# Editing a minibinder against a Streptomyces TetR-like domain

The target is a TetR-like C-terminal domain-containing protein from Streptomyces.

Target sequence: MSTAAPYRHVADRSELVATVAELGFQRLRDGLLPAVGGHNGRDHVVESGGAYLRRALDTPDFYRVLFGAEVQRVGHPGLGRAAEVAFAVLLEAVDAARFDRALRTKDARALAGSLWSVVHGAASLDIGGDLHAHVDVDVTSEDLVVETISVLTAP

Starting binder: MSRKEKREKRRKILRVLRSFSEEGSYEELIAYLERLAAEETDPHVLEFIGFALEAARRALRRAQA

Computed backbone of the complex, before any changes:
Amino acid sequence: MSTAAPYRHVADRSELVATVAELGFQRLRDGLLPAVGGHNGRDHVVESGGAYLRRALDTPDFYRVLFGAEVQRVGHPGLGRAAEVAFAVLLEAVDAARFDRALRTKDARALAGSLWSVVHGAASLDIGGDLHAHVDVDVTSEDLVVETISVLTAP
Amino acid sequence: MSRKEKREKRRKILRVLRSFSEEGSYEELIAYLERLAAEETDPHVLEFIGFALEAARRALRRAQA
């Protein structure tokens, strides 16, 4: 007999993928924290969007794990919690910026959701290779996101 | 970075993800990931292997509790 039976636990792929995604969201949050400190509320929001995009593009395979179809189909509490943590950083940046009269929105969560959608869409399109297939400029996806957020937050 | 280099990095990341279902136990997975880390020089791939190792070690501790 070539082996003794190991007294070990069988790996669970779904749990492992979800935990990697959770760690990736924590990495993303940690990269955003320095950008939250800024000059005024509007500048904080714009800068946070750019920082988010840069972090996503630095490690596109982490981003694919975070938002991949297989991970999103698994109802894993750790993934949900990690996504909430990353969103909370953006929400705090928006909430801190609301004392700035240029950001007269009804609901900080609604604005944060809009900004998340813009940044997430740009990151996903860039990583997938679709953004630059249709944008015929020497402008980076970060420049496009910063410009879009600037418009969304203009007085 | 060239297209070839991006594909190679992606292939390495996918290899790590595939190991989650190809290794039979958390102990075997951890040993495999440690060997991959020892061979790897790309800091982003190393970071990903590190997250995979932390995930596997957490799961093993949970299963042994």

All structures and effects here are computed predictions, and real binding may differ.

## Round 1: His44Glu

If the binder is given His44Glu, it is expected to bind the target far worse. His44, in the binder's third helix, rests against target Thr59. The variant has no reliable pose, so contacts cannot explain the loss. The starting design remains the current lead.

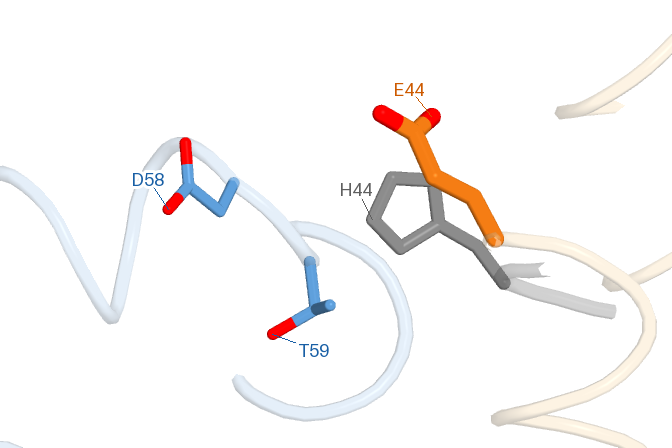
His44Glu laid onto the earlier pose near target Asp58 and Thr59, with the old side chain gray, the new one orange and target residues blue. In every panel, a dashed line is a polar contact in that particular model; the description keeps to bonds found in a majority of the models.

## Round 2: Glu27Gln

Introduced into the binder, Glu27Gln gives a predicted affinity that is severely compromised, and it is dropped. Glu27, in the second helix, lies against target Arg8. The amide removes a negative charge beside that arginine, which may matter, but the variant's placement is too uncertain to tell.

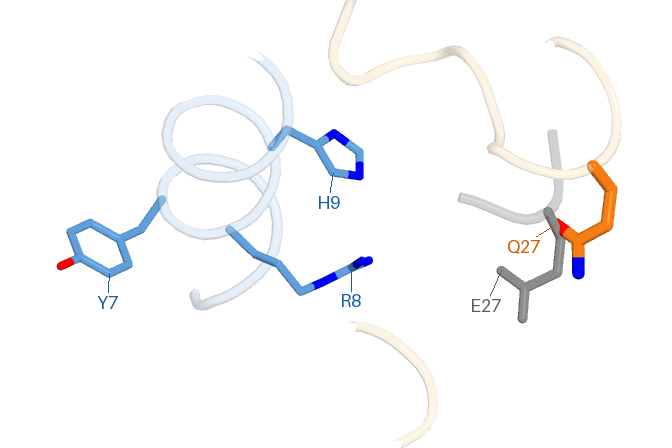
Glu27Gln with target Tyr7, Arg8 and His9.

## Round 3: Phe20Leu/Glu27Tyr

Consider Phe20Leu/Glu27Tyr. Relative to the current lead, predicted affinity is sharply lowered. Phe20, in the binder's first helix, spans target Arg13, Leu16, Val17 and Val20, whereas the smaller leucine reaches only Leu16. Tyr27 gives up target Arg8 and grazes Pro6. The binder shifts, and its Phe48 leaves target Val65. Either edit could be responsible, and neither is kept.

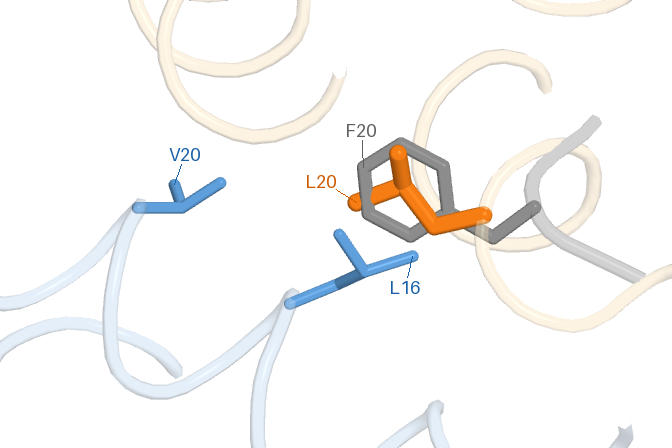
Phe20Leu with target Leu16 and Val20, the old binder laid onto the new pose.

## Round 4: Phe51Leu/Ala59His

If Phe51Leu/Ala59His is made, the binder is expected to bind about equally well. In the third helix, Leu51 retains target Arg27 and Phe62 but loses Leu23. His59 fills space alanine left open, contacting target Glu15, Leu16 and Thr19 and hydrogen bonding to the threonine. Salt bridges to target Arg27 and Glu15 disappear while other polar contacts form. Gains and losses may cancel, and the current lead stands.

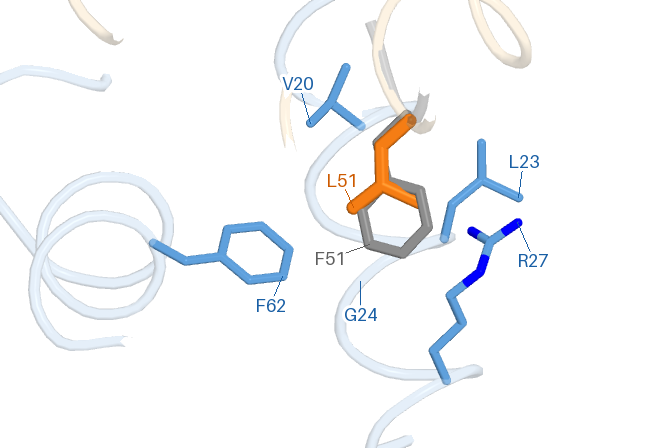
Phe51Leu with target Val20, Leu23, Gly24, Arg27 and Phe62.

## Round 5: Ser21Asp/Glu23Tyr

For the Ser21Asp/Glu23Tyr variant, predicted binding to the target improves. Ser21, in the first helix, only brushes target Arg13, while aspartate presses against it and forms a salt bridge. Binder Leu17 also gains a backbone hydrogen bond with that arginine. Tyr23, in the following loop, just reaches target Ala11, where glutamate had no lasting contact. The charge pair is the likelier cause, though it is not tested alone. This variant becomes the current lead.

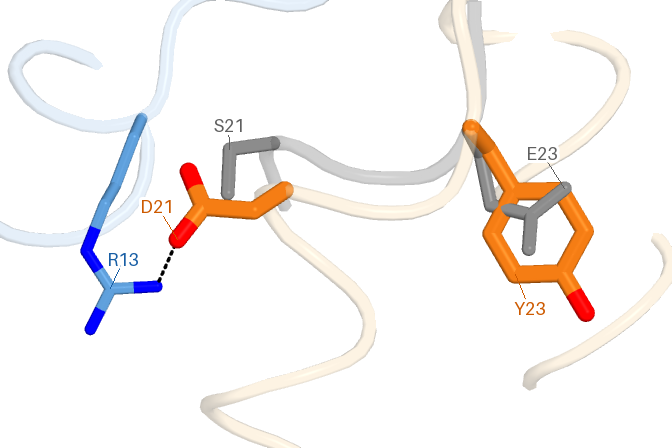
Ser21Asp/Glu23Tyr with target Arg13.

## Round 6: Leu17Gln/Glu39Arg

Given Leu17Gln/Glu39Arg, the binder is predicted to bind better. Gln17, in the first helix, keeps the backbone hydrogen bond with target Arg13 but loses leucine's contact with Val65. Position 39, in the second helix, stays clear of the target with either side chain. The contacts do not explain the gain. Both edits are carried forward.

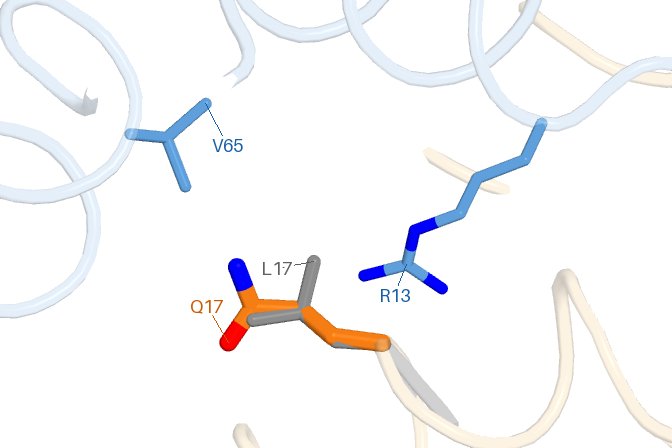
Leu17Gln with target Arg13 and Val65.

## Round 7: Gln17His/Tyr26His

Gln17His/Tyr26His gives a modelled affinity that is compromised, so the current lead stays. His17 adds hydrogen bonds to target Arg13 and Glu70. Tyr26, in the second helix, lies along target His9, Val10, Ala11 and Leu16, hydrogen bonding to the backbones of His9 and Asp12. The shorter His26 manages only a light touch on Ala11. Losing the tyrosine's hold on this loop plausibly outweighs the new bonds.

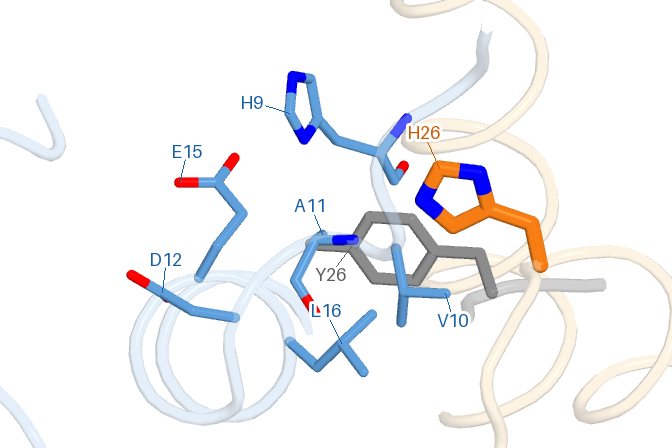
Tyr26His with target His9, Val10, Ala11, Asp12, Glu15 and Leu16.

## Round 8: Gln17Leu/Phe20Val

Consider Gln17Leu/Phe20Val. Against the current lead, computed affinity is greatly lowered, and the pair is discarded. Leu17 preserves the backbone bond with target Arg13. Val20 in the binder touches target Arg13 and Leu16 but falls short of the target's Val17 and Val20, and binder Tyr26 slips off Leu16. A small branched side chain appears unable to cover this hydrophobic patch, although the return to Leu17 may contribute.

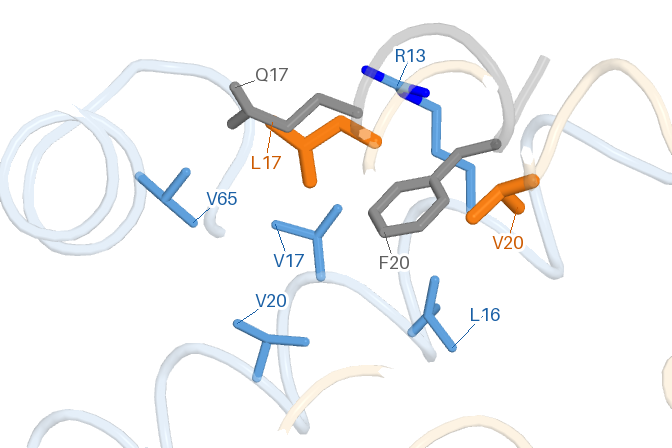
Gln17Leu/Phe20Val with target Arg13, Leu16, Val17, Val20 and Val65.

## Round 9: Phe20Gly/Arg62Gly

If Phe20Gly/Arg62Gly is made, the binder is predicted to bind far worse. The edits remove the ring covering the patch around target Leu16 and the third-helix arginine that pairs with target Glu15. Glycine also tends to destabilize helices. No dependable pose emerges to separate these effects, and the current lead is unchanged.

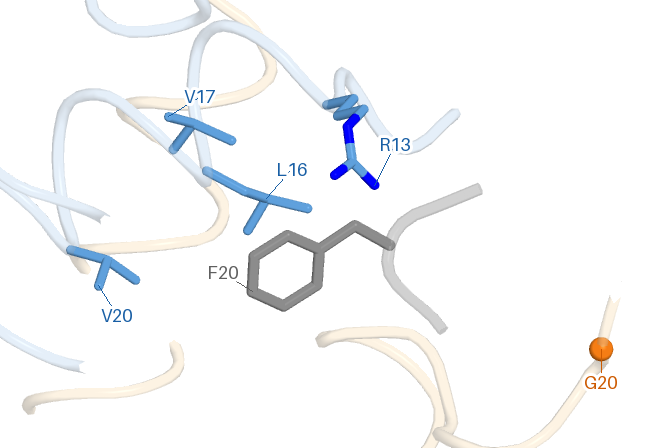
Phe20Gly laid onto the earlier pose, with target Arg13, Leu16, Val17 and Val20.

## Round 10: Gln17Arg/Phe20Ile

For the Gln17Arg/Phe20Ile variant, modelled binding deteriorates sharply. Ile20 reaches target Arg13, Leu16 and Val17 but misses Val20. Arg17 trades its backbone bond with target Arg13 for contact with Val17. Binder Asp21 loses its salt bridge, and Tyr26 its backbone bond with target His9. Incomplete coverage of the patch and added positive charge near Arg13 are both possible causes. Neither edit is retained.

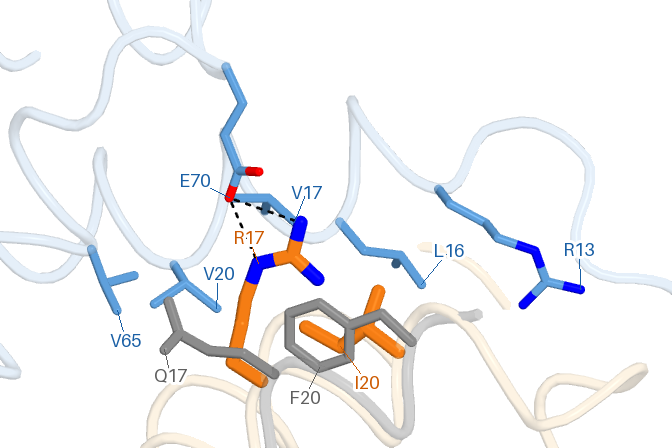
Gln17Arg/Phe20Ile with target Arg13, Leu16, Val17, Val20, Val65 and Glu70.

## Round 11: Glu47Ala/Arg62Gln

With Glu47Ala/Arg62Gln, the binder is expected to bind worse. Each edit removes a salt bridge from the third helix. Ala47 still touches target Phe62 but loses Arg27, and Gln62 no longer holds target Glu15. This suggests that at least one charge pair matters, and the current lead keeps both.

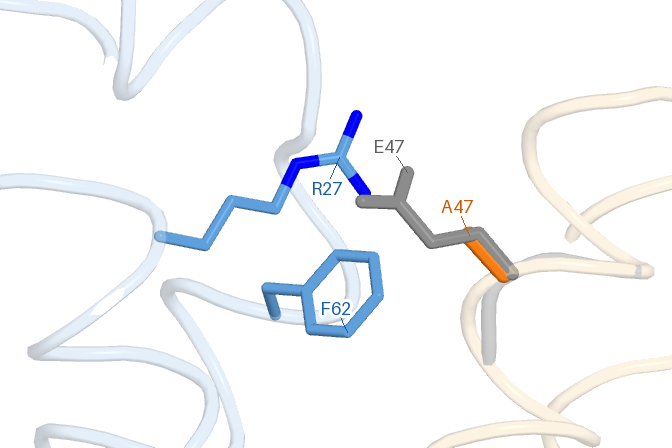
Glu47Ala with target Arg27 and Phe62.

## Round 12: Arg10Asp/Glu54Ala

Introduced together, Arg10Asp/Glu54Ala gives an expected affinity that is compromised. Arg10, in the first helix, forms a salt bridge with target Asp61, despite lying close to the positive Arg64. Aspartate replaces that attraction with a like charge beside Asp61. In the third helix, Ala54 keeps little of glutamate's contact with target Leu23. Both changes could contribute to the predicted loss, and both are set aside.

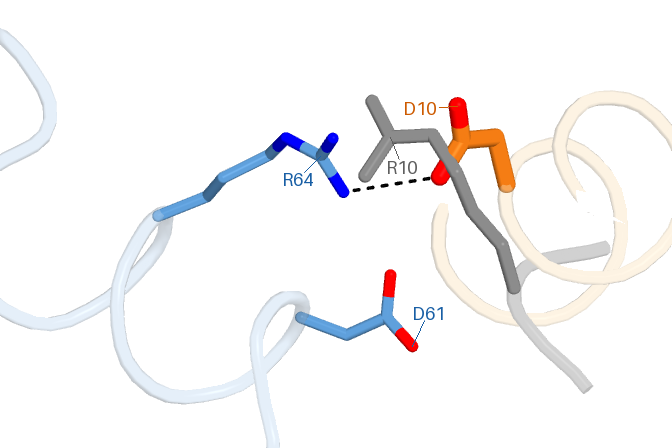
Arg10Asp with target Asp61 and Arg64.

## Round 13: Gln17Met/His44Ala

Consider Gln17Met/His44Ala. Relative to the current lead, predicted affinity is neither clearly raised nor lowered. Met17 keeps the backbone bond with target Arg13 and adds hydrophobic contact with Val65, while Ala44 lets go of target Thr59. The changes may offset each other, or both may matter little. The current lead holds.

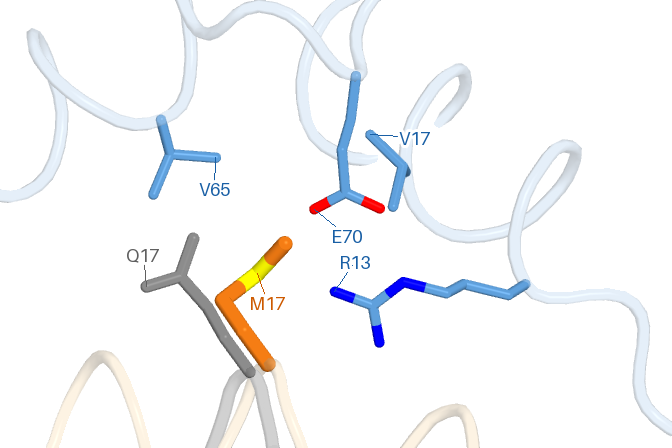
Gln17Met with target Arg13, Val17, Val65 and Glu70.

## Round 14: His44Glu

If His44Glu is made now, the binder is predicted to bind better, and this variant becomes the current lead. Glu44 keeps histidine's contact with target Thr59 and adds Phe62, despite the nearby negative charge of Asp61. The extra packing may account for the gain. The same edit fared far worse in round 1, so its effect depends on the edits adopted since, which perhaps steady the pose enough to accommodate it.

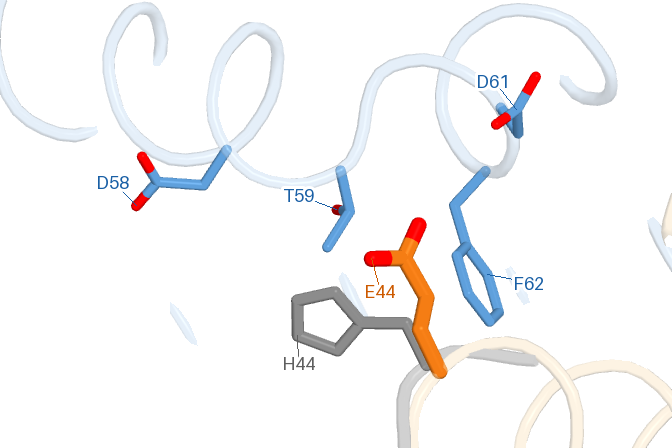
His44Glu with target Asp58, Thr59, Asp61 and Phe62.

## Round 15: Phe48Arg/Glu54Asp

For the Phe48Arg/Glu54Asp variant, computed binding deteriorates greatly. Phe48, in the third helix, sits against target Val20, Phe62 and Val65, a nonpolar surface poorly suited to a charged arginine. Asp54 shortens the side chain that reaches target Leu23. The variant finds no credible pose, so these explanations are tentative. Both edits are dropped.

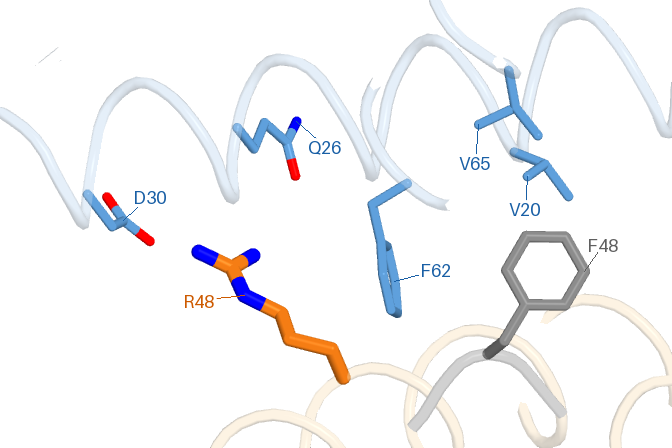
Phe48Arg laid onto the earlier pose, with target Val20, Gln26, Asp30, Phe62 and Val65.

## Round 16: Ser25Asp

If the binder is given Ser25Asp, it is expected to bind about as well as the current lead. Ser25, in the loop before the second helix, skims target His9, Val10 and Ala11. Aspartate contacts His9 and forms a salt bridge with Arg8, perhaps too exposed to water to add much. The edit is not adopted.

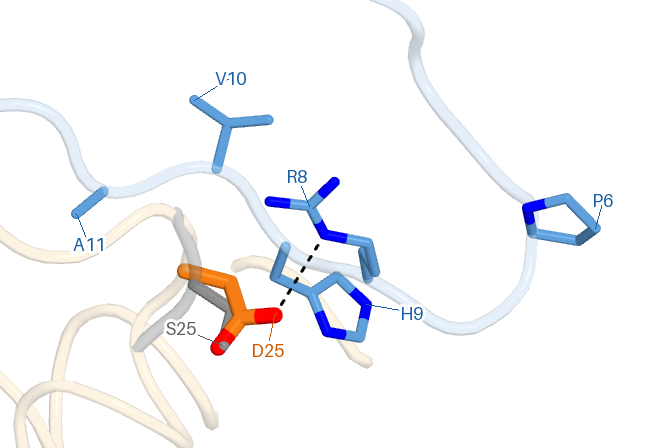
Ser25Asp with target Pro6, Arg8, His9, Val10 and Ala11.

## The final design

The best design comes from round 14 and carries Leu17Gln/Ser21Asp/Glu23Tyr/Glu39Arg/His44Glu. It is predicted to bind far better than the start, with a confidently modelled interface.

Final binder: MSRKEKREKRRKILRVQRSFDEYGSYEELIAYLERLAARETDPEVLEFIGFALEAARRALRRAQA

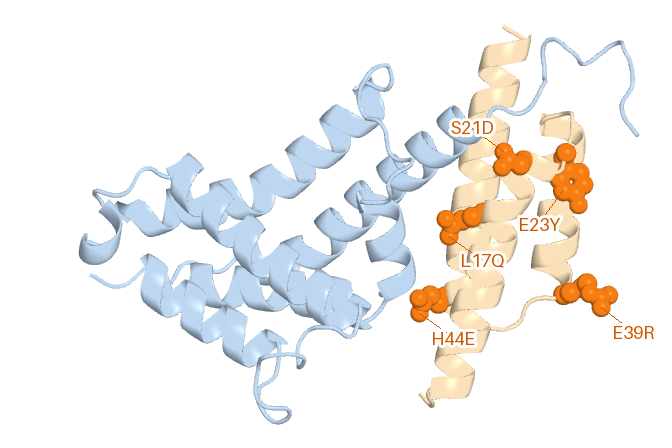
The final complex, with the target pale blue, the binder pale orange and side chains that differ from the start as orange spheres.

## What the predictions favor

The predictions favor large aromatic side chains at the center of the interface. Binder Phe20 covers target Leu16, Val17 and Val20, Phe48 meets target Val20, Phe62 and Val65, and Tyr26 holds the target loop from His9 to Asp12. Every variant replacing one of them fares worse, though each includes a second edit. Binder position 51 also packs on the target, but accepts leucine when paired with His59.

Around this center, the predictions favor complementary charges: binder Asp21 with target Arg13, Glu47 with Arg27, Arg62 with Glu15, and Arg10 near Asp61. Glutamate is favored at binder position 27, beside the target's Arg8 and His9, and at position 44 only in the edited background.

The changes to avoid are shrinking the side chains at binder positions 20 and 26, placing charge at 48, and removing or reversing the established charge pairs. An extra salt bridge at the edge, as at binder position 25, need not improve predicted binding.